User: A phenylalanine in a loop, next to an arginine, marks this site on the FAD-binding FR-type domain of the probable dihydroorotate dehydrogenase B (NAD(+)) electron transfer subunit from Methanothermobacter thermautotrophicus.

Target: NVPEVLEIKRIVEESESVKTFIFSWDFRREVRPGQFVMVWDFRDEKPMSVSLIDPVRSEIGISIRRVGEFTDRVHGLSEGDLLGIRGPYGRGFEL

Starting antibody Fv: VH: QVQLVQSGAEVKKPGASVKVSCKAFGYTFTDSAIHWVRQAPGQGLEWVGWIRPETGKTNYAQKFQGRVTMTRDTSISTAYMELSRLRSDDTAVYYCARYSTDEHGLAIWGQGTMVTVSS VL: DIQMTQSPSSVSASVGDRVTIACRASESVGMGLNWYQQRPGKAPQLLIYAAGYLQSGVPSRFSGSGSGTDFTLTINSLQPEDFATYYCQQIYRKRWTFGGGTKLEIK

Computed backbone of the complex, before any changes:
């Protein structure tokens, strides 16, 4: 698996401890609710749930709770910063 | 086809300002940041900053804070870089470049705009 | 800002040679490092992203390696079109920085 290095398109602050990071996504690559991606900050890689799937805008969102060193670093990022994304993985929810 | 087309060469005196344009073709302009990179004659590449066209948010290299302003006009898919209080060492080719998620970097570059600052 | 130092500043080599170009960051950038090729009079072109991933359409004789602070670009079996200047660039922090460049010249 080759990571895709994606530009953070938007950041939505859901709470003091949760942010949703929005990326452009080519929906020829299928994504289902309940699946996860591996989020890579060029040092460490952690699984994170896909929380937004918007085919109309060609976007996905990844919600990340601040719980430790990796997520602290990711929460410090801004629009235009880069993250590596691998996936999606997992079964997802059944249709 | 995806391309970036820049405005023509400029000759300026020290103390003046210059505004370089970068028009995007072949993709949705608001989807990707536009970066500006300069290269003085015979020298290496120097990152100036970026603008996110959807929001207008910018991020500038520390060296250019206070002298550079990046803007855009989404109705004509055009980004601008304005550099003020020009000095002779600002003489360079100024490139715009698009970050491409499919290509994982600055893969699409404009042709460059030569800016010459001389008294 | 993170300083990127390239070595050597220039190298002279023959077609068929193997060349290694080094890039050092002043602090860890993980694998957040790209390599570009710039031919005379042309805009730079991306070769390697994220330290070791080959950009689509780039010949397999190019490879990148390293993480943290020390990185290398290797060109196996140089071709005439490879005589150019090569730049590393960190993409780890918001204020991107380029290395000073390495000019590869025909011997």

Numbering is sequential along each chain. H: and L: mark the heavy and light chains, and unprefixed residues are the target's. What kind of evidence is there?

Expert: All structures and binding outcomes here are predictions, with no experiment behind them.

User: Suppose someone swaps in H:K57N and L:V29I. Is that an upgrade?

Expert: Yes, a predicted upgrade, making this the baseline, the best design so far. H:Asn57 hydrogen-bonds to Glu79 where lysine formed a salt bridge, L:Ile29 still only grazes Phe42, and H:Asp31 loses its bridge to Lys9. These contacts don't explain the gain.

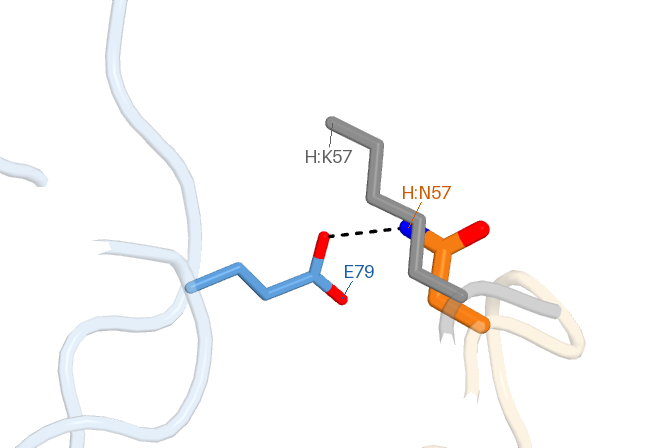
H:K57N beside Glu79, with the old side chain gray, the new orange and the target blue. Dashes in these pictures mark polar contacts in a single prediction; the description keeps to bonds found in a majority of the models.

User: Do H:Y99L, L:G32A and L:R95P favour binding or disfavour it?

Expert: They favour it in the prediction, and all carry forward. H:Leu99 gives up tyrosine's contacts with Val5, Glu7 and Leu82, while H:Thr101 gains a backbone hydrogen bond to Val5. L:Ala32 puts a methyl against Phe42, plausibly filling a gap. Neither L:Arg95 nor L:Pro95 keeps contact with the target.

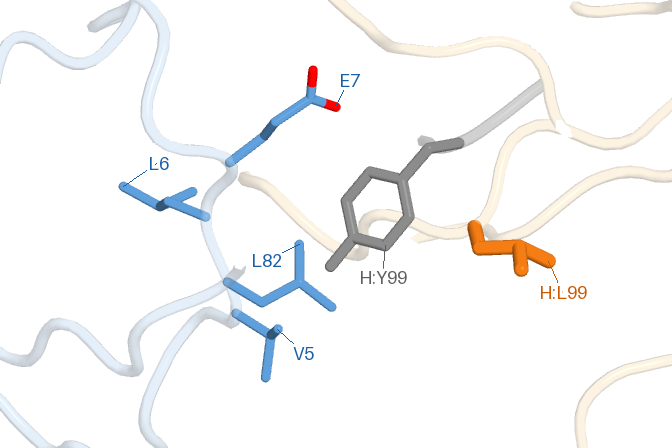
H:Y99L with Val5, Leu6, Glu7 and Leu82.

User: Do H:R52Y, L:M31D and L:Y92W do anything to binding at all?

Expert: Yes, they are predicted to weaken it. H:Tyr52 keeps the hydrogen bond to Lys9's backbone but loses arginine's salt bridge to Glu79. L:Trp92 lies against Phe42, Arg43 and Arg73 without tyrosine's hydrogen bond to Arg43. L:Asp31 retains methionine's contacts.

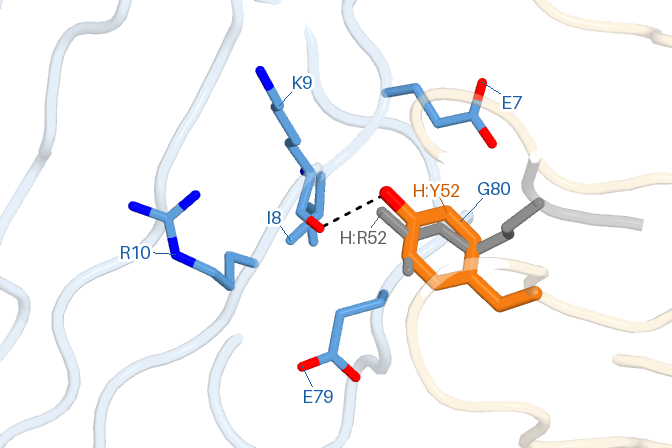
H:R52Y with Lys9, Glu79 and Gly80.

User: What's the verdict on H:R52Y with H:S100N?

Expert: Unfavourable, with weaker predicted binding. H:Asn100 adds a hydrogen bond to Glu7, but the Glu79 salt bridge disappears again. Both H:Tyr52 variants fall behind, suggesting this acidic patch prefers arginine, though neither isolates the swap.

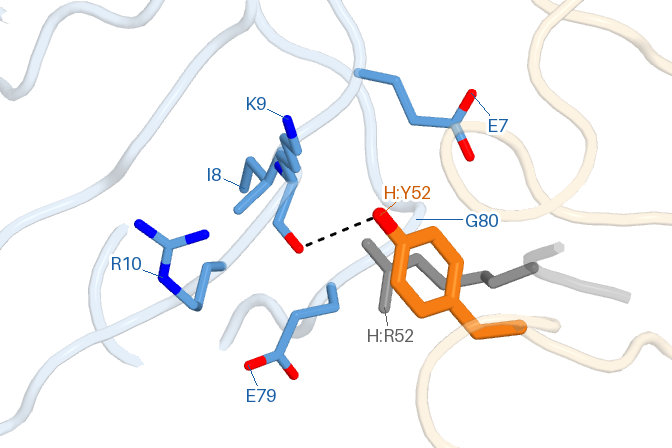
H:R52Y amid Glu7, Lys9 and Glu79.

User: Evaluate H:T101S, H:D102E and L:Y53L against the baseline.

Expert: This variant probably underperforms it by far. H:Ser101 loses threonine's hydrogen bonding to Val5's backbone, and L:Leu53 keeps Val2 and Pro3 but no longer reaches Trp40. H:Glu102 stays peripheral, while H:Glu103 loses a salt bridge to Arg29. Any of these losses could contribute.

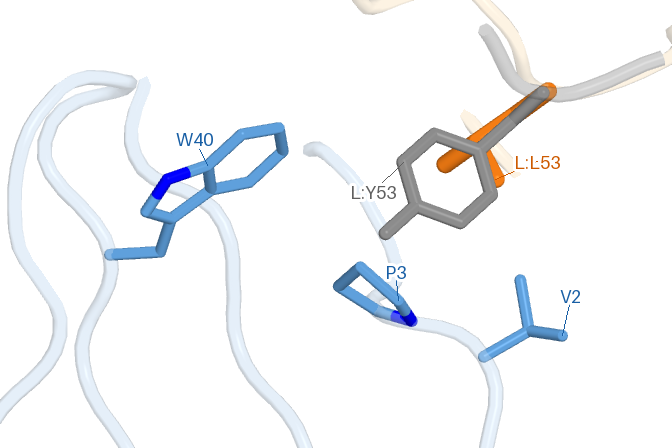
L:Y53L with Val2, Pro3 and Trp40.

User: Do H:S100I and L:Y53K push affinity up or down?

Expert: Sharply down, as modelled. H:Ile100 gains packing against Glu7, but L:Lys53 lets go of Pro3 and Trp40. Hydrogen bonds from H:Thr101 and L:Tyr49 to the target's backbone also vanish, suggesting a looser fit along its N-terminal stretch.

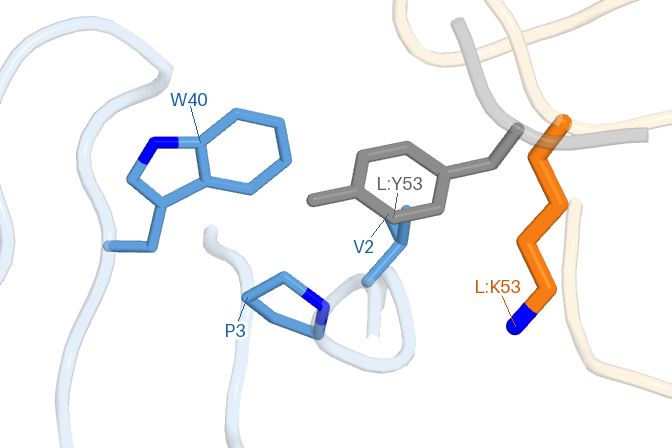
L:Y53K with Val2, Pro3 and Trp40.

User: Would swapping in H:A33L and L:Q55E be an upgrade?

Expert: Yes, a computed upgrade, and the new baseline. H:Leu33 packs against Glu7 in place of alanine's backbone hydrogen bond, and H:Trp50 regains Glu79. Closer packing may help, though L:Glu55, which makes no lasting contact, could act indirectly.

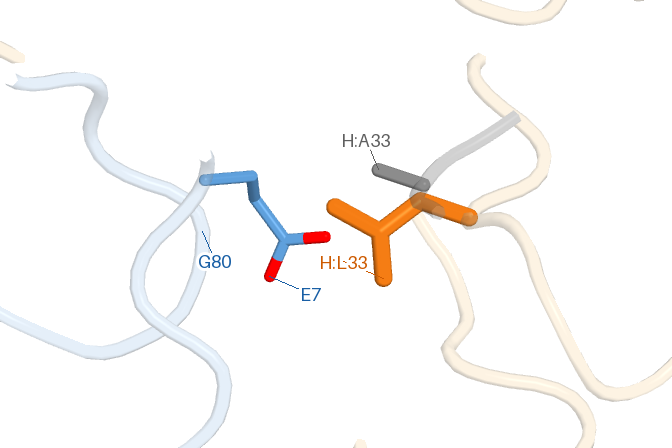
H:A33L with Glu7 and Gly80.

User: Do H:H104I and L:A32E favour binding or disfavour it?

Expert: They strongly disfavour it in the prediction. In the baseline, H:His104 rests on Val5 and L:Ala32 on Phe42. The variant cannot be placed reliably, so a poor fit of charged glutamate against that ring is only a guess.

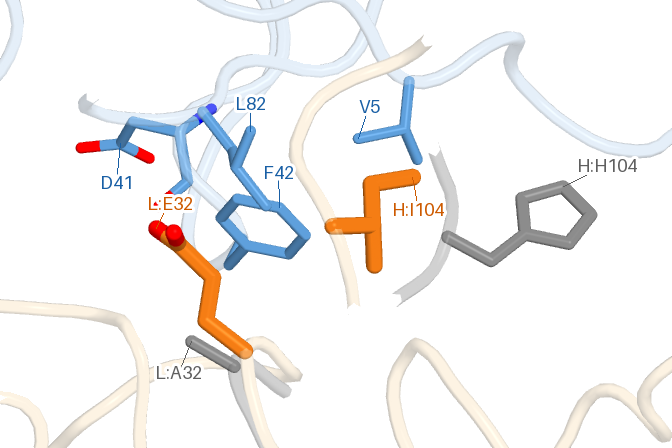
H:H104I and L:A32E laid onto the earlier design's pose, near Val5 and Phe42.

User: Do L:Y92F and L:W96Y change binding at all?

Expert: Not really, they are predicted to be neutral, so the baseline stays. L:Phe92 still lies against Arg43 without the hydrogen bond, and L:Tyr96 only skims Leu82, where tryptophan packed. The ring of L:Tyr92 may matter more than its hydroxyl.

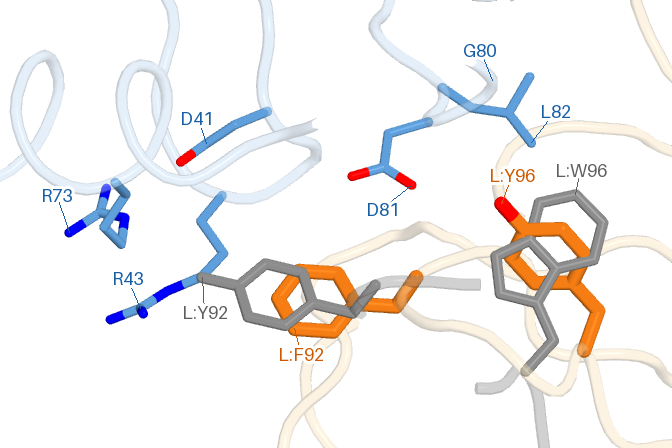
L:Y92F and L:W96Y with Arg43, Arg73 and Leu82.

User: What's the verdict on H:H104E and L:I29V?

Expert: Unfavourable, with far weaker predicted binding. H:Glu104 abandons histidine's packing on Val5, and H:Glu103 loses its hydrogen bond to Glu7's backbone. L:Val29 is marginal, like isoleucine. An acid plausibly suits nonpolar Val5 poorly, but the swaps aren't separated.

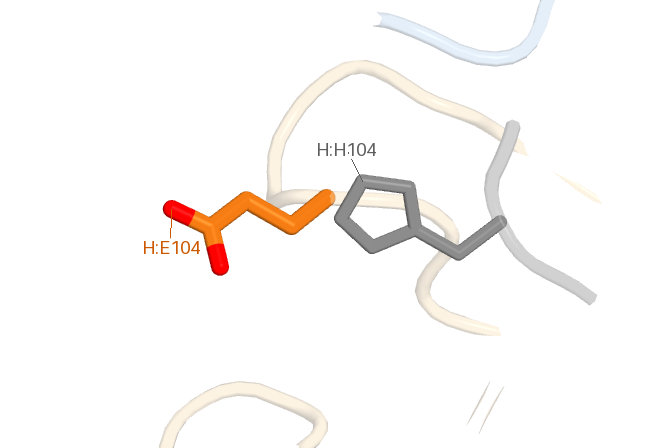
H:H104E, with the old binder laid onto the new pose and no target residue close enough to draw.

User: Evaluate L:I29E and L:A50V against the baseline.

Expert: They probably match it, and neither is kept. L:Glu29 only brushes Phe42 and Arg43, as isoleucine does, and L:Val50 preserves alanine's contact with Trp40.

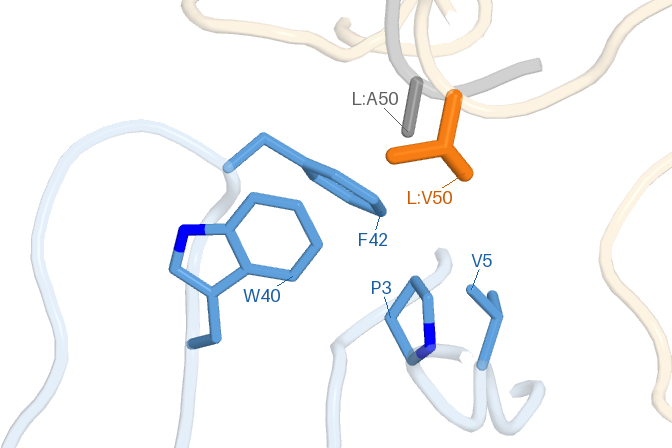
L:A50V with Pro3, Val5, Trp40 and Phe42.

User: In your view, do L:S28K, L:A32V and L:Y49F move affinity up or down?

Expert: Far down, by prediction. No trustworthy pose emerges. Of the original residues, only L:Ala32 sits firmly on the target, so valine may crowd Phe42, though the other swaps could contribute.

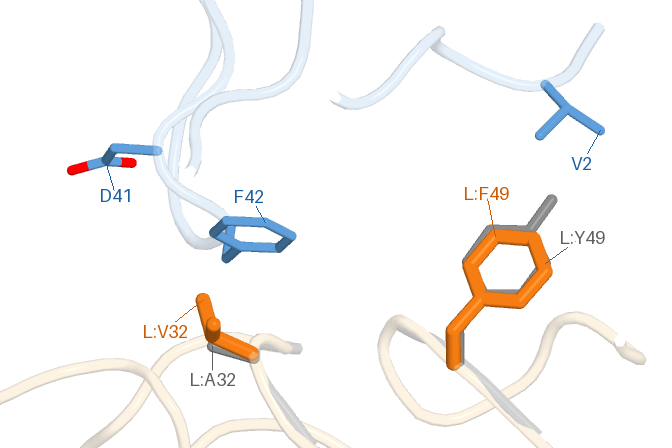
L:Y49F and L:A32V laid onto the earlier design's pose, near Val2, Asp41 and Phe42.

User: Suppose H:L99I and L:I91D go in. Is that an upgrade?

Expert: No, a large predicted downgrade. The baseline's H:Leu99 hardly meets the target, whereas L:Ile91 leans on Phe42. Burying aspartate there would plausibly be costly, but the variant's placement is too uncertain to tell.

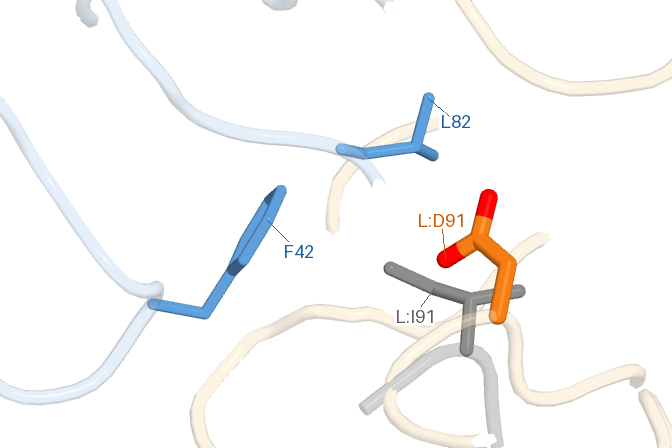
L:I91D with Phe42 and Leu82.

User: Is binding favoured or disfavoured by H:H104W, L:I91M and L:Y92I?

Expert: Heavily disfavoured, as computed. H:Trp104 spreads beyond Val5 to neighbours including Trp40, Phe42 and Leu82, while L:Met91 slips off Phe42 and L:Trp96 loses Leu82. L:Ile92 touches Arg43 without the hydrogen bond. The bulky new indole may displace other packing.

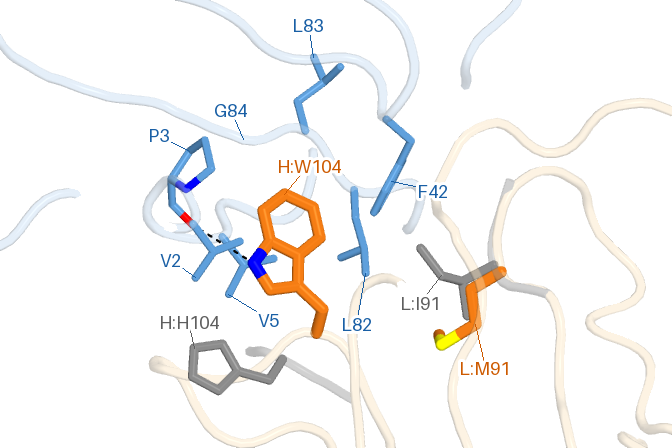
H:H104W and L:I91M with Val5, Phe42 and Leu82.

User: Do L:S28R and L:I91V do anything to binding?

Expert: Not really, the prediction is neutral and the baseline stands. L:Val91 packs against Leu82 instead of Phe42, apparently a fair hydrophobic trade. L:Arg28 brings a like charge near Arg43 with no evident net cost.

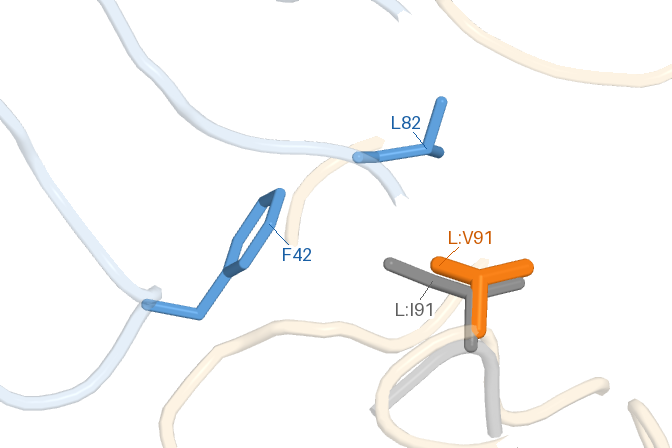
L:I91V with Phe42 and Leu82.

User: What's the verdict on H:E103Y and L:Y53T?

Expert: Favourable: predicted binding improves, and both join the baseline. H:Tyr103 lies along Val5, Leu6 and Glu7, giving up a hydrogen bond to Glu7's backbone but plausibly relieving repulsion between the glutamates. L:Thr53 withdraws from Val2, L:Ala50 shifts there from Trp40, and L:Tyr92 gains a hydrogen bond to Arg73.

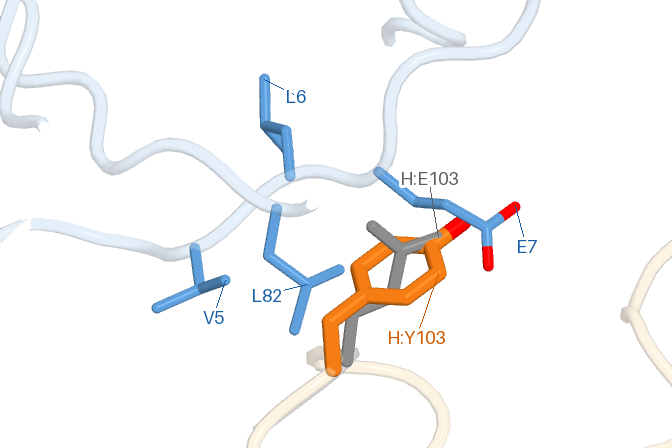
H:E103Y with Val5, Leu6, Glu7 and Leu82.

User: How do H:L33R, L:A50V and L:Y92G compare with the baseline?

Expert: They probably fall far short. H:Arg33 gains a salt bridge to Glu7 and L:Val50 adds Trp40 and Phe42, but L:Gly92 loses Arg43 and Arg73. The missing ring is a plausible cause, although arginine could also fit poorly.

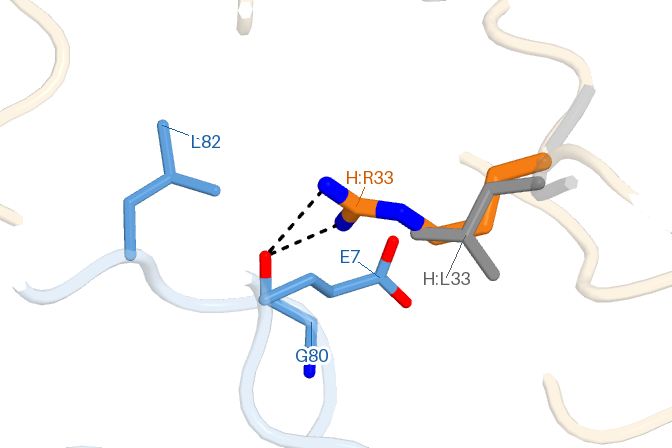
H:L33R with Glu7, Gly80 and Leu82.

User: Do H:N57K, L:Y92E and L:W96N push affinity up or down?

Expert: Steeply down, in the prediction. H:Lys57 and L:Glu92 form salt bridges to Glu79 and Arg43 respectively, but tyrosine's packing and its bond to Arg73 are gone, and L:Asn96 leaves Leu82. Charge pairs seem a poor substitute for these rings.

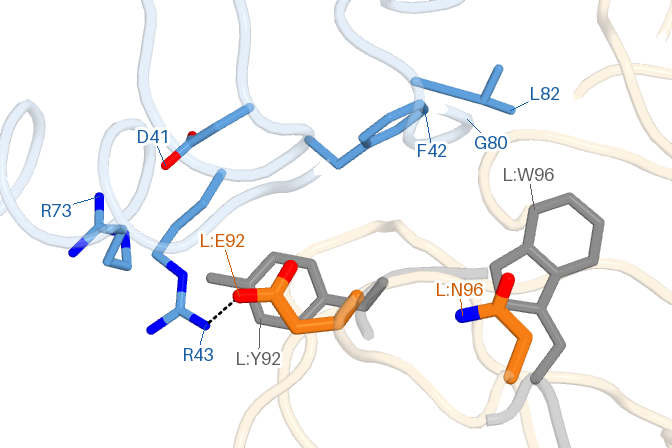
L:Y92E and L:W96N with Arg43, Arg73 and Leu82.

User: Which design is best overall?

Expert: The one carrying H:A33L, H:K57N, H:Y99L, H:E103Y, L:V29I, L:G32A, L:Y53T, L:Q55E and L:R95P. It is predicted to bind far better than the start, with a confidently modelled interface.

Its sequence: VH: QVQLVQSGAEVKKPGASVKVSCKAFGYTFTDSLIHWVRQAPGQGLEWVGWIRPETGNTNYAQKFQGRVTMTRDTSISTAYMELSRLRSDDTAVYYCARLSTDYHGLAIWGQGTMVTVSS VL: DIQMTQSPSSVSASVGDRVTIACRASESIGMALNWYQQRPGKAPQLLIYAAGTLESGVPSRFSGSGSGTDFTLTINSLQPEDFATYYCQQIYRKPWTFGGGTKLEIK

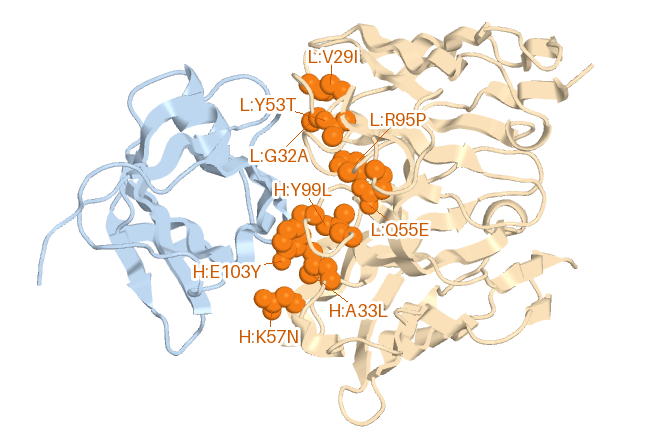
The final complex, target pale blue and binder pale orange, with changed side chains as orange spheres.

User: What does this target want from a binder?

Expert: The swaps come in groups, so single-position preferences are inferences. Around Trp40, Phe42 and Leu82, the predictions favour well-sized nonpolar groups: L:Met31, small L:Ala32, isoleucine or valine at L:91, and an aromatic at L:96. Arg43 suits tyrosine or phenylalanine at L:92.

Along Val5 to Glu7, they favour packing from H:Leu33 and H:Tyr103, with H:His104 retained. The acidic patch pairs with H:Arg52 at Glu7 and Glu79 and with L:Lys94 at Asp81, supported by H:Trp50 and H:Asn57.

The predictions argue against acids at L:32, L:91 or H:104, extra bulk at L:32 or H:104, and giving up the ring at L:92, even when new salt bridges appear.